# Tuning a nanobody against a methyltransferase

The target is a methyltransferase from a mine drainage metagenome.

Target sequence: MEGEKEYISLNGRINRFTIYSADLSKCERSAVVLPAARRIEGTADELSYDHAEKPGRFLVMPDPALLMAKLVNSSFDPSVFKVFEKDERRLVLTSDIMPKDPETCESFELISFSSASGIRDELESLKPGKVVPRFSLDPDQYYEYARSLVDPLWVGESVYLFKNGDSIALARKIN

Starting nanobody, numbered sequentially like the target rather than by an antibody scheme: EVQLVESGGGLVQAGGSLRLSCVASGITIGNSITAWYRQPPGNERDWVATILGDLKYYADSVKGRFTVSRDNAKNTLYLQMNSLEPEDTATYYCWDNVKNIWGQGTLVTVSS

This is the structural model for those sequences.
């Protein structure tokens, strides 16, 4: 067996990568999600999810250790989850049921799905203290965009934005 | 052969303290990521604490009451449990990432 490729994350960020020699290997690929010490072992697999044009009840971002190890397909059942958005650095899945192990992902509950103009009405109603885009923006534009969506006097819970084409999903974080 | 052996469990009154030990053989725990878990009666195994090098992490439910530590000379992982509550009643397990192995567990019962 070729050496095990182990990917370790800490608090949602890649911490280290290890290649074990053949005699120390336990599997082809492994992901270790810290601090809660979830170890997932398996064989690398390419993403095989259908694409969702509309989000389900939940949006789910697998931990980067699972992404790097290519263990997402085996960890999130393709009959339950679909891809909502994917780029070079991010994967957002969607489903109508909660993921089995919340320590291996960030999970969000859908509030609404609408055009860019429609989200302002929702934000006016929710009055979040903070808005967090979970899609790629130019770094110079990111903070200005997020600040432009809130009033400094708003004190509601944070809301998260996910993009699909010209539409935006608003969600609240579950964990 | 690689083994992790927990000890130090027992019956203790609420507010009391216990120190659990996990003696490793066949591996050097100072070079690995190690952790404590617990399984309350009739429930799933819950994460308690992790040591990563010099860094220590705790579940919110035990933060401030439990301390994880390691004695490299004795190849032993410890869990100091203070201010114990009935909700801490569980079988406690240690775990090692390098070998992906668990100990047999040691039962802690906290009476009111």
């Amino acid at each position: 067996m070729e050496g095990e490729k182990e990917y370790i994350s800490l608090n949602g960020r890649i911490n280290r990568f290890t290649i074990y020699s053949a005699d120390l290997s336990k599997c082809e690929r492994s992901a270790v999600v810290l601090p809660a010490a979830r170890r997932i072992e398996g064989t690398a697999d390419e993403l095989s999810y259908d694409h969702a044009e509309k989000p389900g009840r939940f949006l789910v971002m697998p931990d980067p250790a699972l992404l790097m190890a290519k263990l997402v397909n085996s960890s999130f059942d393709p009959s339950v989850f679909k891809v909502f958005e994917k780029d070079e650095r991010r994967l957002v899945l969607t489903s109508d049921i909660m993921p089995k192990d919340p320590e291996t992902c960030e999970s969000f509950e859908l509030i609404s799905f609408s055009s860019a103009s429609g989200i302002r009405d929702e934000l006016e109603s929710l009055k979040p203290g903070k808005v967090v885009p979970r899609f790629s923006l130019d770094p110079d534009q990111y903070y200005e965009y997020a600040r432009s969506l809130v009033d400094p006097l708003w004190v509601g819970e944070s809301v998260y934005l996910f993009k699909n084409g010209d539409s935006i999903a608003l969600a609240r974080k579950i964990n | 052969e690689v083994q992790l052996v927990e000890s130090g469990g027992g019956l203790v009154q609420a507010g009391g303290s216990l120190r659990l030990s996990c003696v490793a053989s066949g591996i050097t725990i100072g070079n690995s990521i190690t952790a404590w878990y617990r399984q309350p009666p009739g429930n799933e195994r819950d994460w308690v604490a992790t040591i990563l090098g010099d860094l220590k992490y705790y579940a919110d439910s035990v933060k401030g009451r439990f301390t994880v530590s390691r004695d490299n000379a004795k190849n032993t992982l410890y869990l100091q449990m203070n201010s114990l509550e009935p909700e801490d009643t569980a079988t406690y397990y240690c775990w090692d990432n390098v070998k992906n192995i668990w100990g047999q567990g040691t039962l802690v019962t906290v009476s009111s």

Every structure and binding outcome here is a computed prediction, with no experiment behind it.

## 1. N97A

We need a binder at least as good as our template, the starting nanobody. Does N97A, in CDR3, clear that bar?

Result: No, it is predicted to fall far short. The binder's N97 hydrogen-bonds to target E6 and R39 and rests against V32. Alanine cannot make those side-chain bonds, which may be why no reliable binding arrangement emerges.

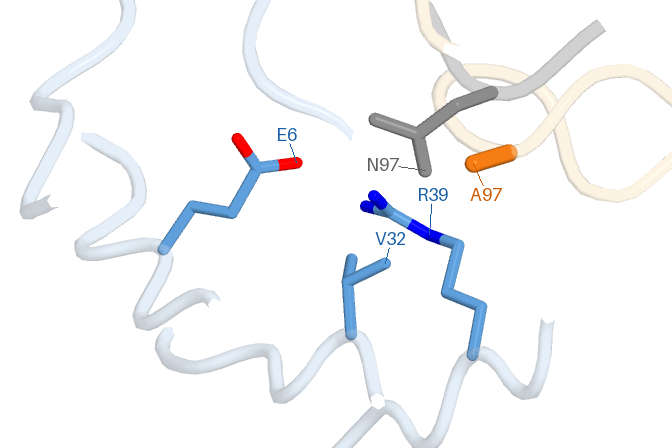
N97A beside target E6, V32 and R39, with the old side chain gray, the new one orange and target residues blue. Dashes in these pictures mark polar contacts in a single prediction; some don't hold up in repeat predictions, and the text doesn't count them.

## 2. N97T

Say we put in N97T instead. Gain, loss, or no real change?

Result: A large predicted loss, again with the binder's placement uncertain. Threonine can hydrogen-bond, but it is shorter than asparagine and branches near the backbone, so it may not span target E6, V32 and R39.

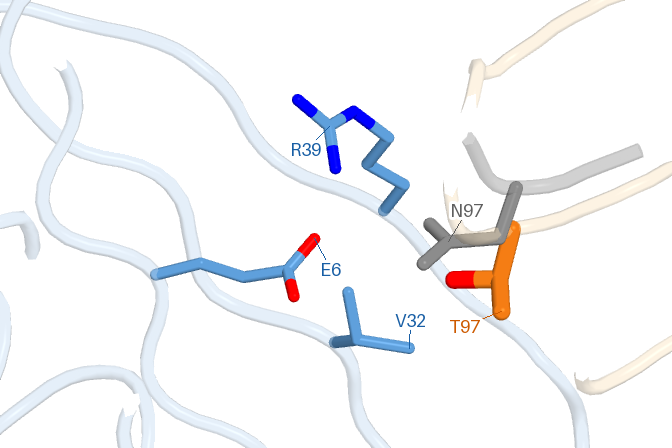
N97T with target E6, V32 and R39.

## 3. Y57W

Does Y57W, in CDR2, tend to improve or spoil binding?

Result: It improves predicted binding and becomes the template. Both rings lie against target L10 and P35, and the larger tryptophan plausibly covers this nonpolar patch better. The gain comes even though binder W47 loses its hydrogen bond to the target's P35 backbone and binder N97 loses contact with target V32.

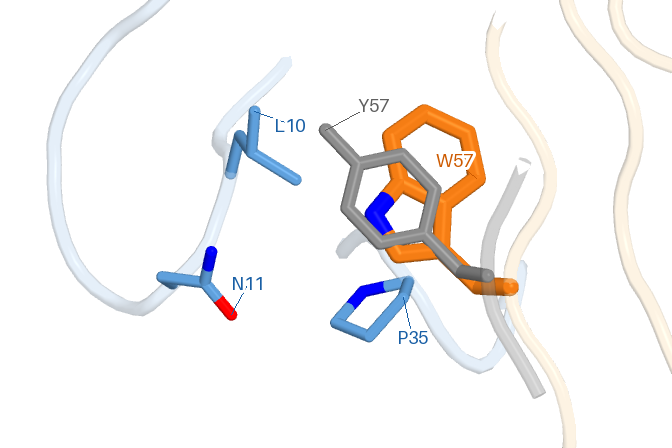
Y57W with target L10, N11 and P35.

## 4. A35R

Does A35R, in CDR1, make the association less stable?

Result: Yes, far less stable in the prediction. The binder's A35 only grazes target A37, and with arginine there the complex cannot be placed reliably. A long, charged side chain probably has no room here.

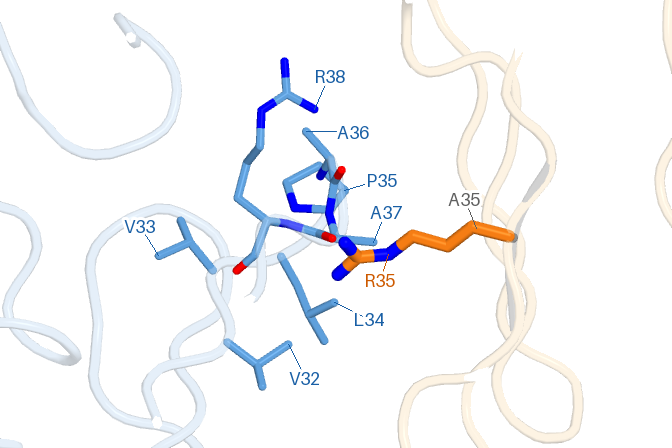
A35R laid onto the template's pose, with target V32 through R38.

## 5. K99W

Does K99W, in CDR3, at least match the template?

Result: No, it is predicted to fall short. The binder's K99 makes a backbone hydrogen bond to target K26, whereas tryptophan leans on target D23, L24 and K26. Binder N97 also gains a backbone bond to target R39, so the contacts alone do not explain the loss.

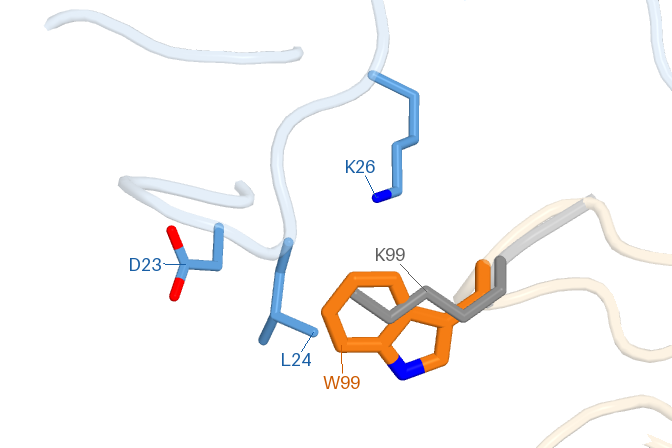
K99W with target D23, L24 and K26.

## 6. T34M+N97I

Suppose we engineer T34M+N97I, in CDR1 and CDR3. Gain, loss, or neither?

Result: A predicted gain, and both mutations join the template. Isoleucine gives up asparagine's side-chain bonds to target E6 and R39, settles against V32 and A37, and bonds to R39 through its backbone. New hydrogen bonds also link binder Y37 to target R38 and the binder's V98 backbone to target R39. Position 34 makes no lasting target contact before or after. Nonpolar packing at 97 is a tempting explanation, but neither mutation is tested alone.

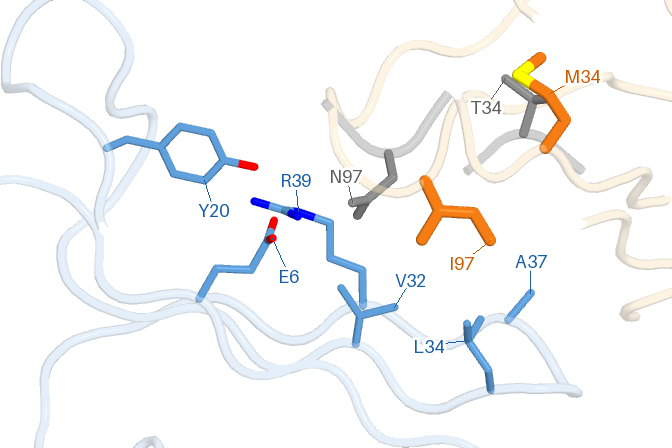
T34M+N97I with target E6, V32, A37 and R39.

## 7. N100F

Would you expect N100F, in CDR3, to help or harm binding?

Result: It harms predicted binding severely, leaving no convincing complex. The binder's N100 sits against target R39 and hydrogen-bonds to E41. Phenylalanine cannot keep that bond, and its bulky ring probably suits this charged spot poorly.

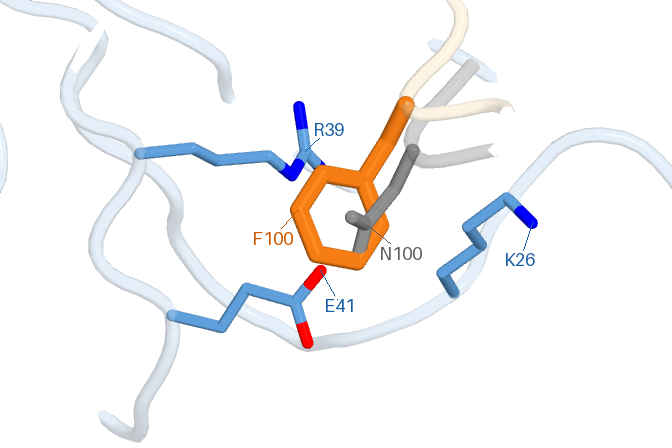
N100F with target K26, R39 and E41.

## 8. T50E+W57Y

Does T50E+W57Y, both in CDR2, destabilize the complex?

Result: Yes, greatly, according to the prediction, and the binding geometry becomes uncertain. In the template, T50 hydrogen-bonds to the target's P35 backbone, and W57 covers target L10 and P35. Tyrosine at 57 supports a complex in the starting design, so suspicion falls on placing a longer, charged glutamate beside the target backbone, though its effect is not isolated.

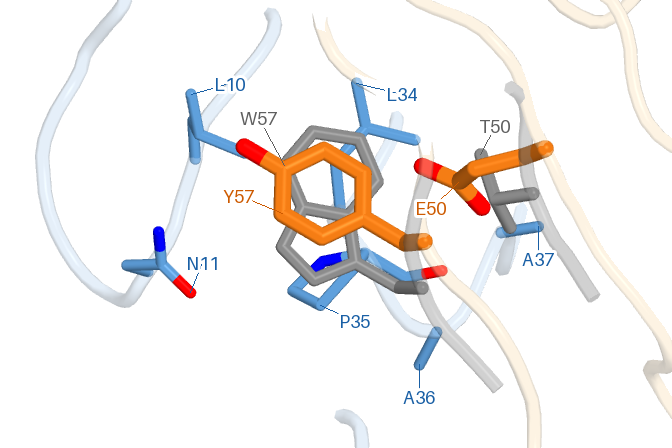
T50E+W57Y with target L10, L34, P35 and A36.

## 9. L52D

We want something no worse than the template. Does L52D, in CDR2, qualify?

Result: Yes, it is predicted to surpass the template and now replaces it. Leucine only brushes target L34, while aspartate forms a salt bridge with target R16. Turning a nearly idle side chain into a charge partner likely explains the gain.

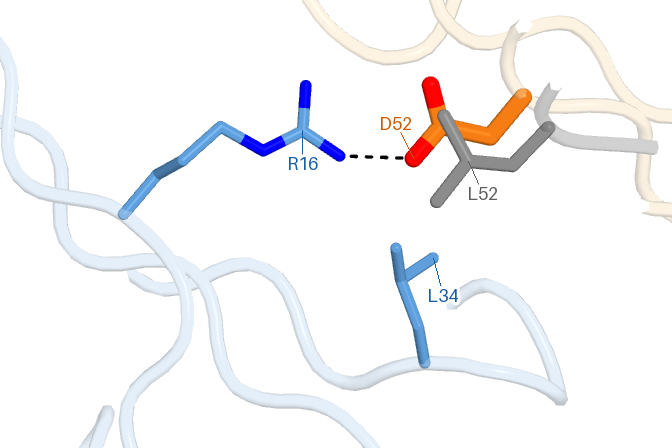
L52D with target R16 and L34.

## 10. D52Q+I97W

Say we build in D52Q+I97W. Does binding rise, fall, or stay put?

Result: Predicted binding falls sharply, with no trustworthy arrangement of the two proteins. Glutamine removes the charge that pairs with target R16, and tryptophan may overfill isoleucine's place against target V32 and A37. Either or both could be responsible.

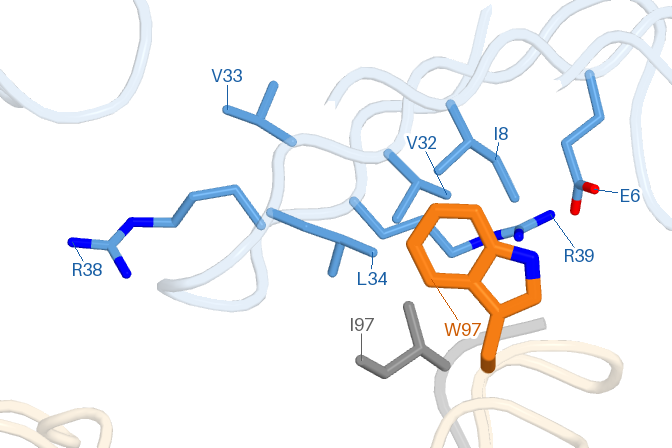
I97W laid onto the template's pose, with target E6, I8, V32, L34 and R39.

## 11. K99R

Can you tell whether K99R improves or spoils binding?

Result: It seems to do neither in the prediction, so the template keeps K99. Both positively charged side chains only skim target K26. Binder V98 gains a backbone hydrogen bond to that residue, without evident benefit.

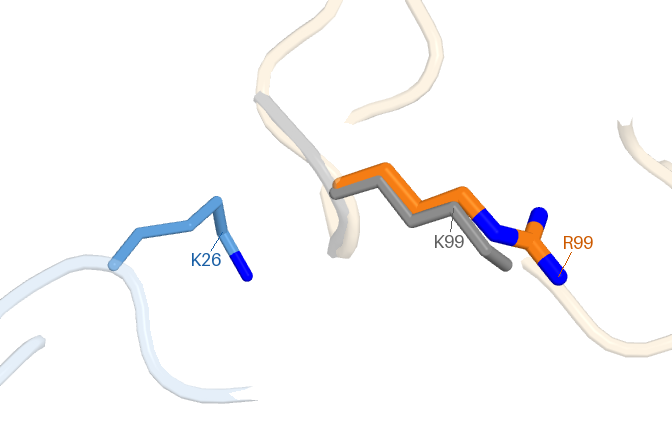
K99R with target K26.

## 12. D52N

Does D52N make the association less stable?

Result: Yes, modelled stability drops. Asparagine has nearly aspartate's shape but no charge, and the salt bridge with target R16 dwindles to a glancing contact. This close comparison suggests that aspartate's charge is what makes it useful.

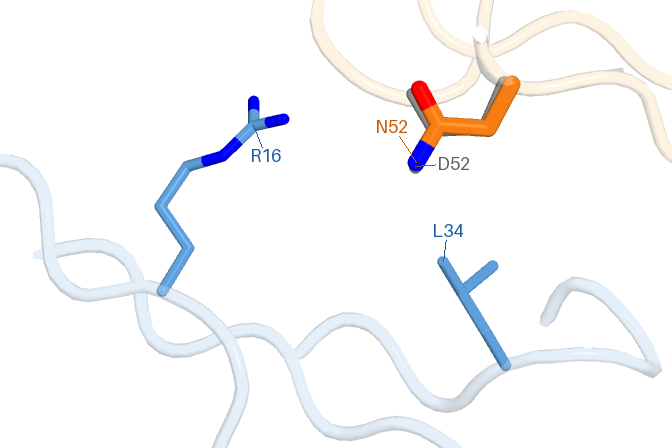
D52N with target R16 and L34.

## 13. W95L

Does W95L, in CDR3, meet the standard of the template?

Result: No, it is predicted to bind less well. The binder's W95 lies across target A37 and R39, whereas leucine holds no consistent contact, presumably lacking the ring's reach. Binder I97 picks up packing against target R39, but that does not make up the difference.

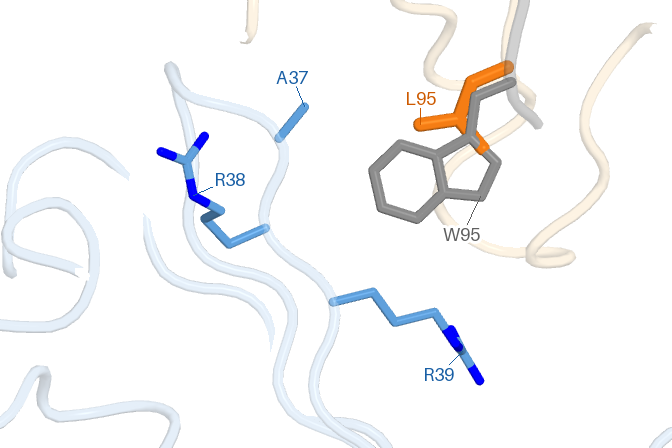
W95L with target A37, R38 and R39.

## 14. D52S+W57K

Now take D52S+W57K. Gain, loss, or no real change?

Result: A large predicted loss, with no dependable placement of the binder. Serine cannot form the salt bridge with target R16, and lysine brings a charge where tryptophan covers nonpolar target L10 and P35. Both plausibly hurt, but we cannot separate their shares.

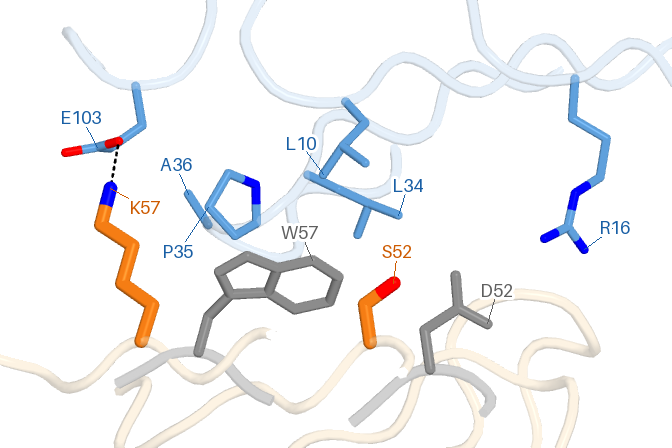
D52S+W57K with target L10, R16, L34 and P35.

## 15. D52Y

Is D52Y likely to improve binding or spoil it?

Result: Neither, by the prediction, and D52 stays. The salt bridge with target R16 disappears, but tyrosine hydrogen-bonds to target N15 and rests on L34. These contacts apparently compensate, so a negative charge is not the only way to use this position.

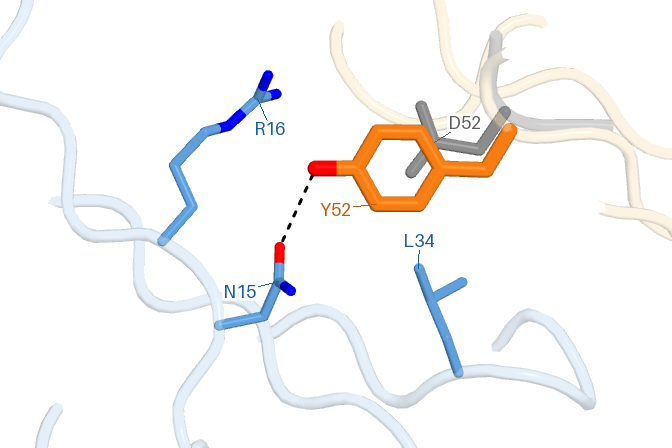
D52Y with target N15, R16 and L34.

## 16. I101V

Does I101V, in CDR3, loosen the association?

Result: No, predicted stability is about the same, and the template is unchanged. Neither side chain engages the target steadily, which is probably why trimming one carbon matters little.

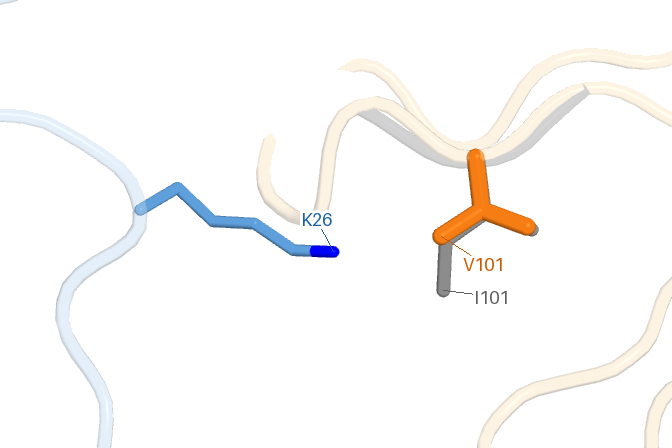
I101V with target K26.

## 17. I97N+V98P

Is I97N+V98P at least as good as the template?

Result: Yes, it is predicted to match the template, though it is not carried forward. Asparagine regains side-chain bonds to target E6 and R39, keeps the V32 contact and the backbone bond to R39, and loses A37. Proline, which has no backbone NH, gives up valine's bond to target R39 and only grazes Y20, K26 and R39. Binder Y37 also loses its bond to target R38. The gains and losses appear to cancel.

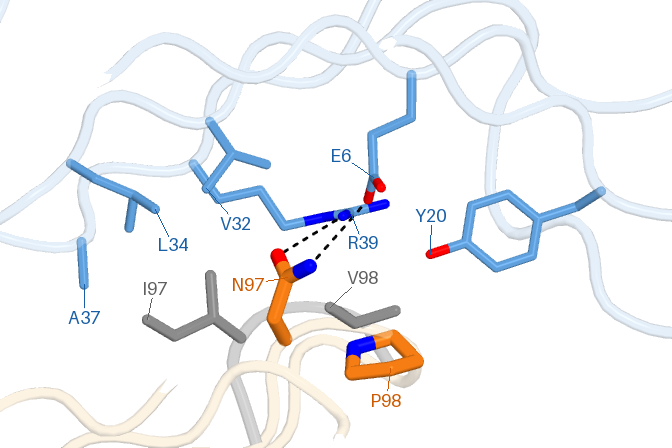
I97N+V98P with target E6, Y20, V32, A37 and R39.

## 18. I33F

Say we introduce I33F, in CDR1. Gain, loss, or no real change?

Result: A large predicted loss, and no well-defined complex. The binder's I33 nestles against target I8 and L34. Phenylalanine is also nonpolar, so its larger, flat shape is the likely problem.

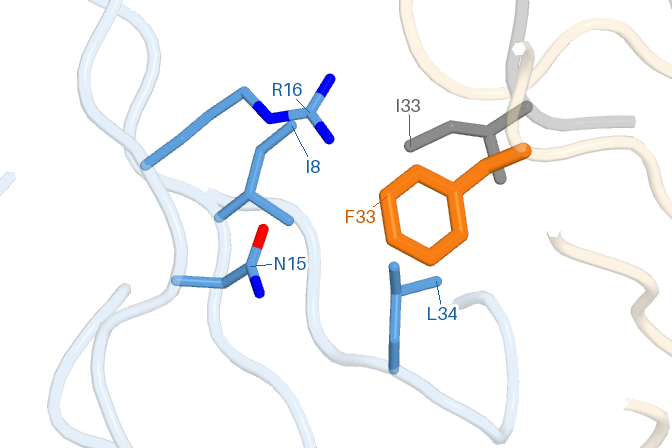
I33F with target I8, N15, R16 and L34.

## What does this target want from a binder?

The best design is the template from trial 9, carrying T34M+L52D+Y57W+N97I. It is predicted to bind far better than the starting nanobody, and its interface is modelled with confidence.

Final sequence: EVQLVESGGGLVQAGGSLRLSCVASGITIGNSIMAWYRQPPGNERDWVATIDGDLKWYADSVKGRFTVSRDNAKNTLYLQMNSLEPEDTATYYCWDIVKNIWGQGTLVTVSS

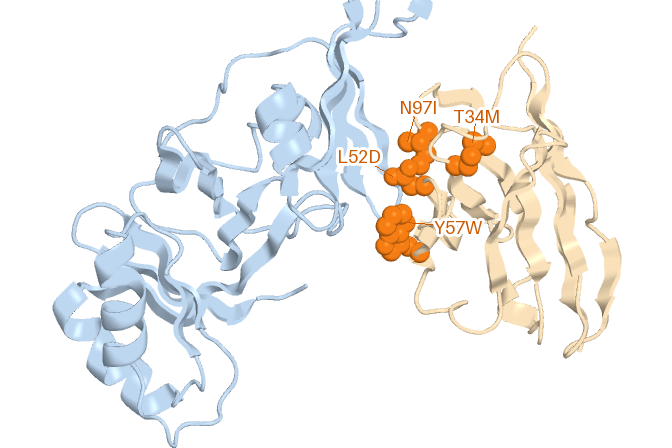
The whole final complex, with the target pale blue, the binder pale orange and the side chains that differ from the start as orange spheres.

The predictions favor nonpolar side chains sized to their sites: isoleucine at binder position 33 against target I8 and L34, tryptophan at 57 over target L10 and P35, and tryptophan at 95 across target A37 and R39. Position 97 appears to need a medium-sized residue, either isoleucine against target V32 and A37 or asparagine bonding to target E6 and R39.

Among polar contacts, they favor aspartate at 52 opposite target R16, with tyrosine a comparable alternative, and asparagine at 100 beside target E41. Binder T50 bonds to the target's P35 backbone, while framework Y37 and W47, never varied here, engage the target stretch from P35 to R38. Binder positions 99 and 101 tolerate conservative swaps.

The predictions argue against phenylalanine at 33 or 100, arginine at 35, asparagine at 52, leucine at 95, alanine or threonine at 97, and tryptophan at 99. Glutamate at 50, glutamine or serine at 52, lysine at 57 and tryptophan at 97 are also suspect, although each appears only alongside another mutation.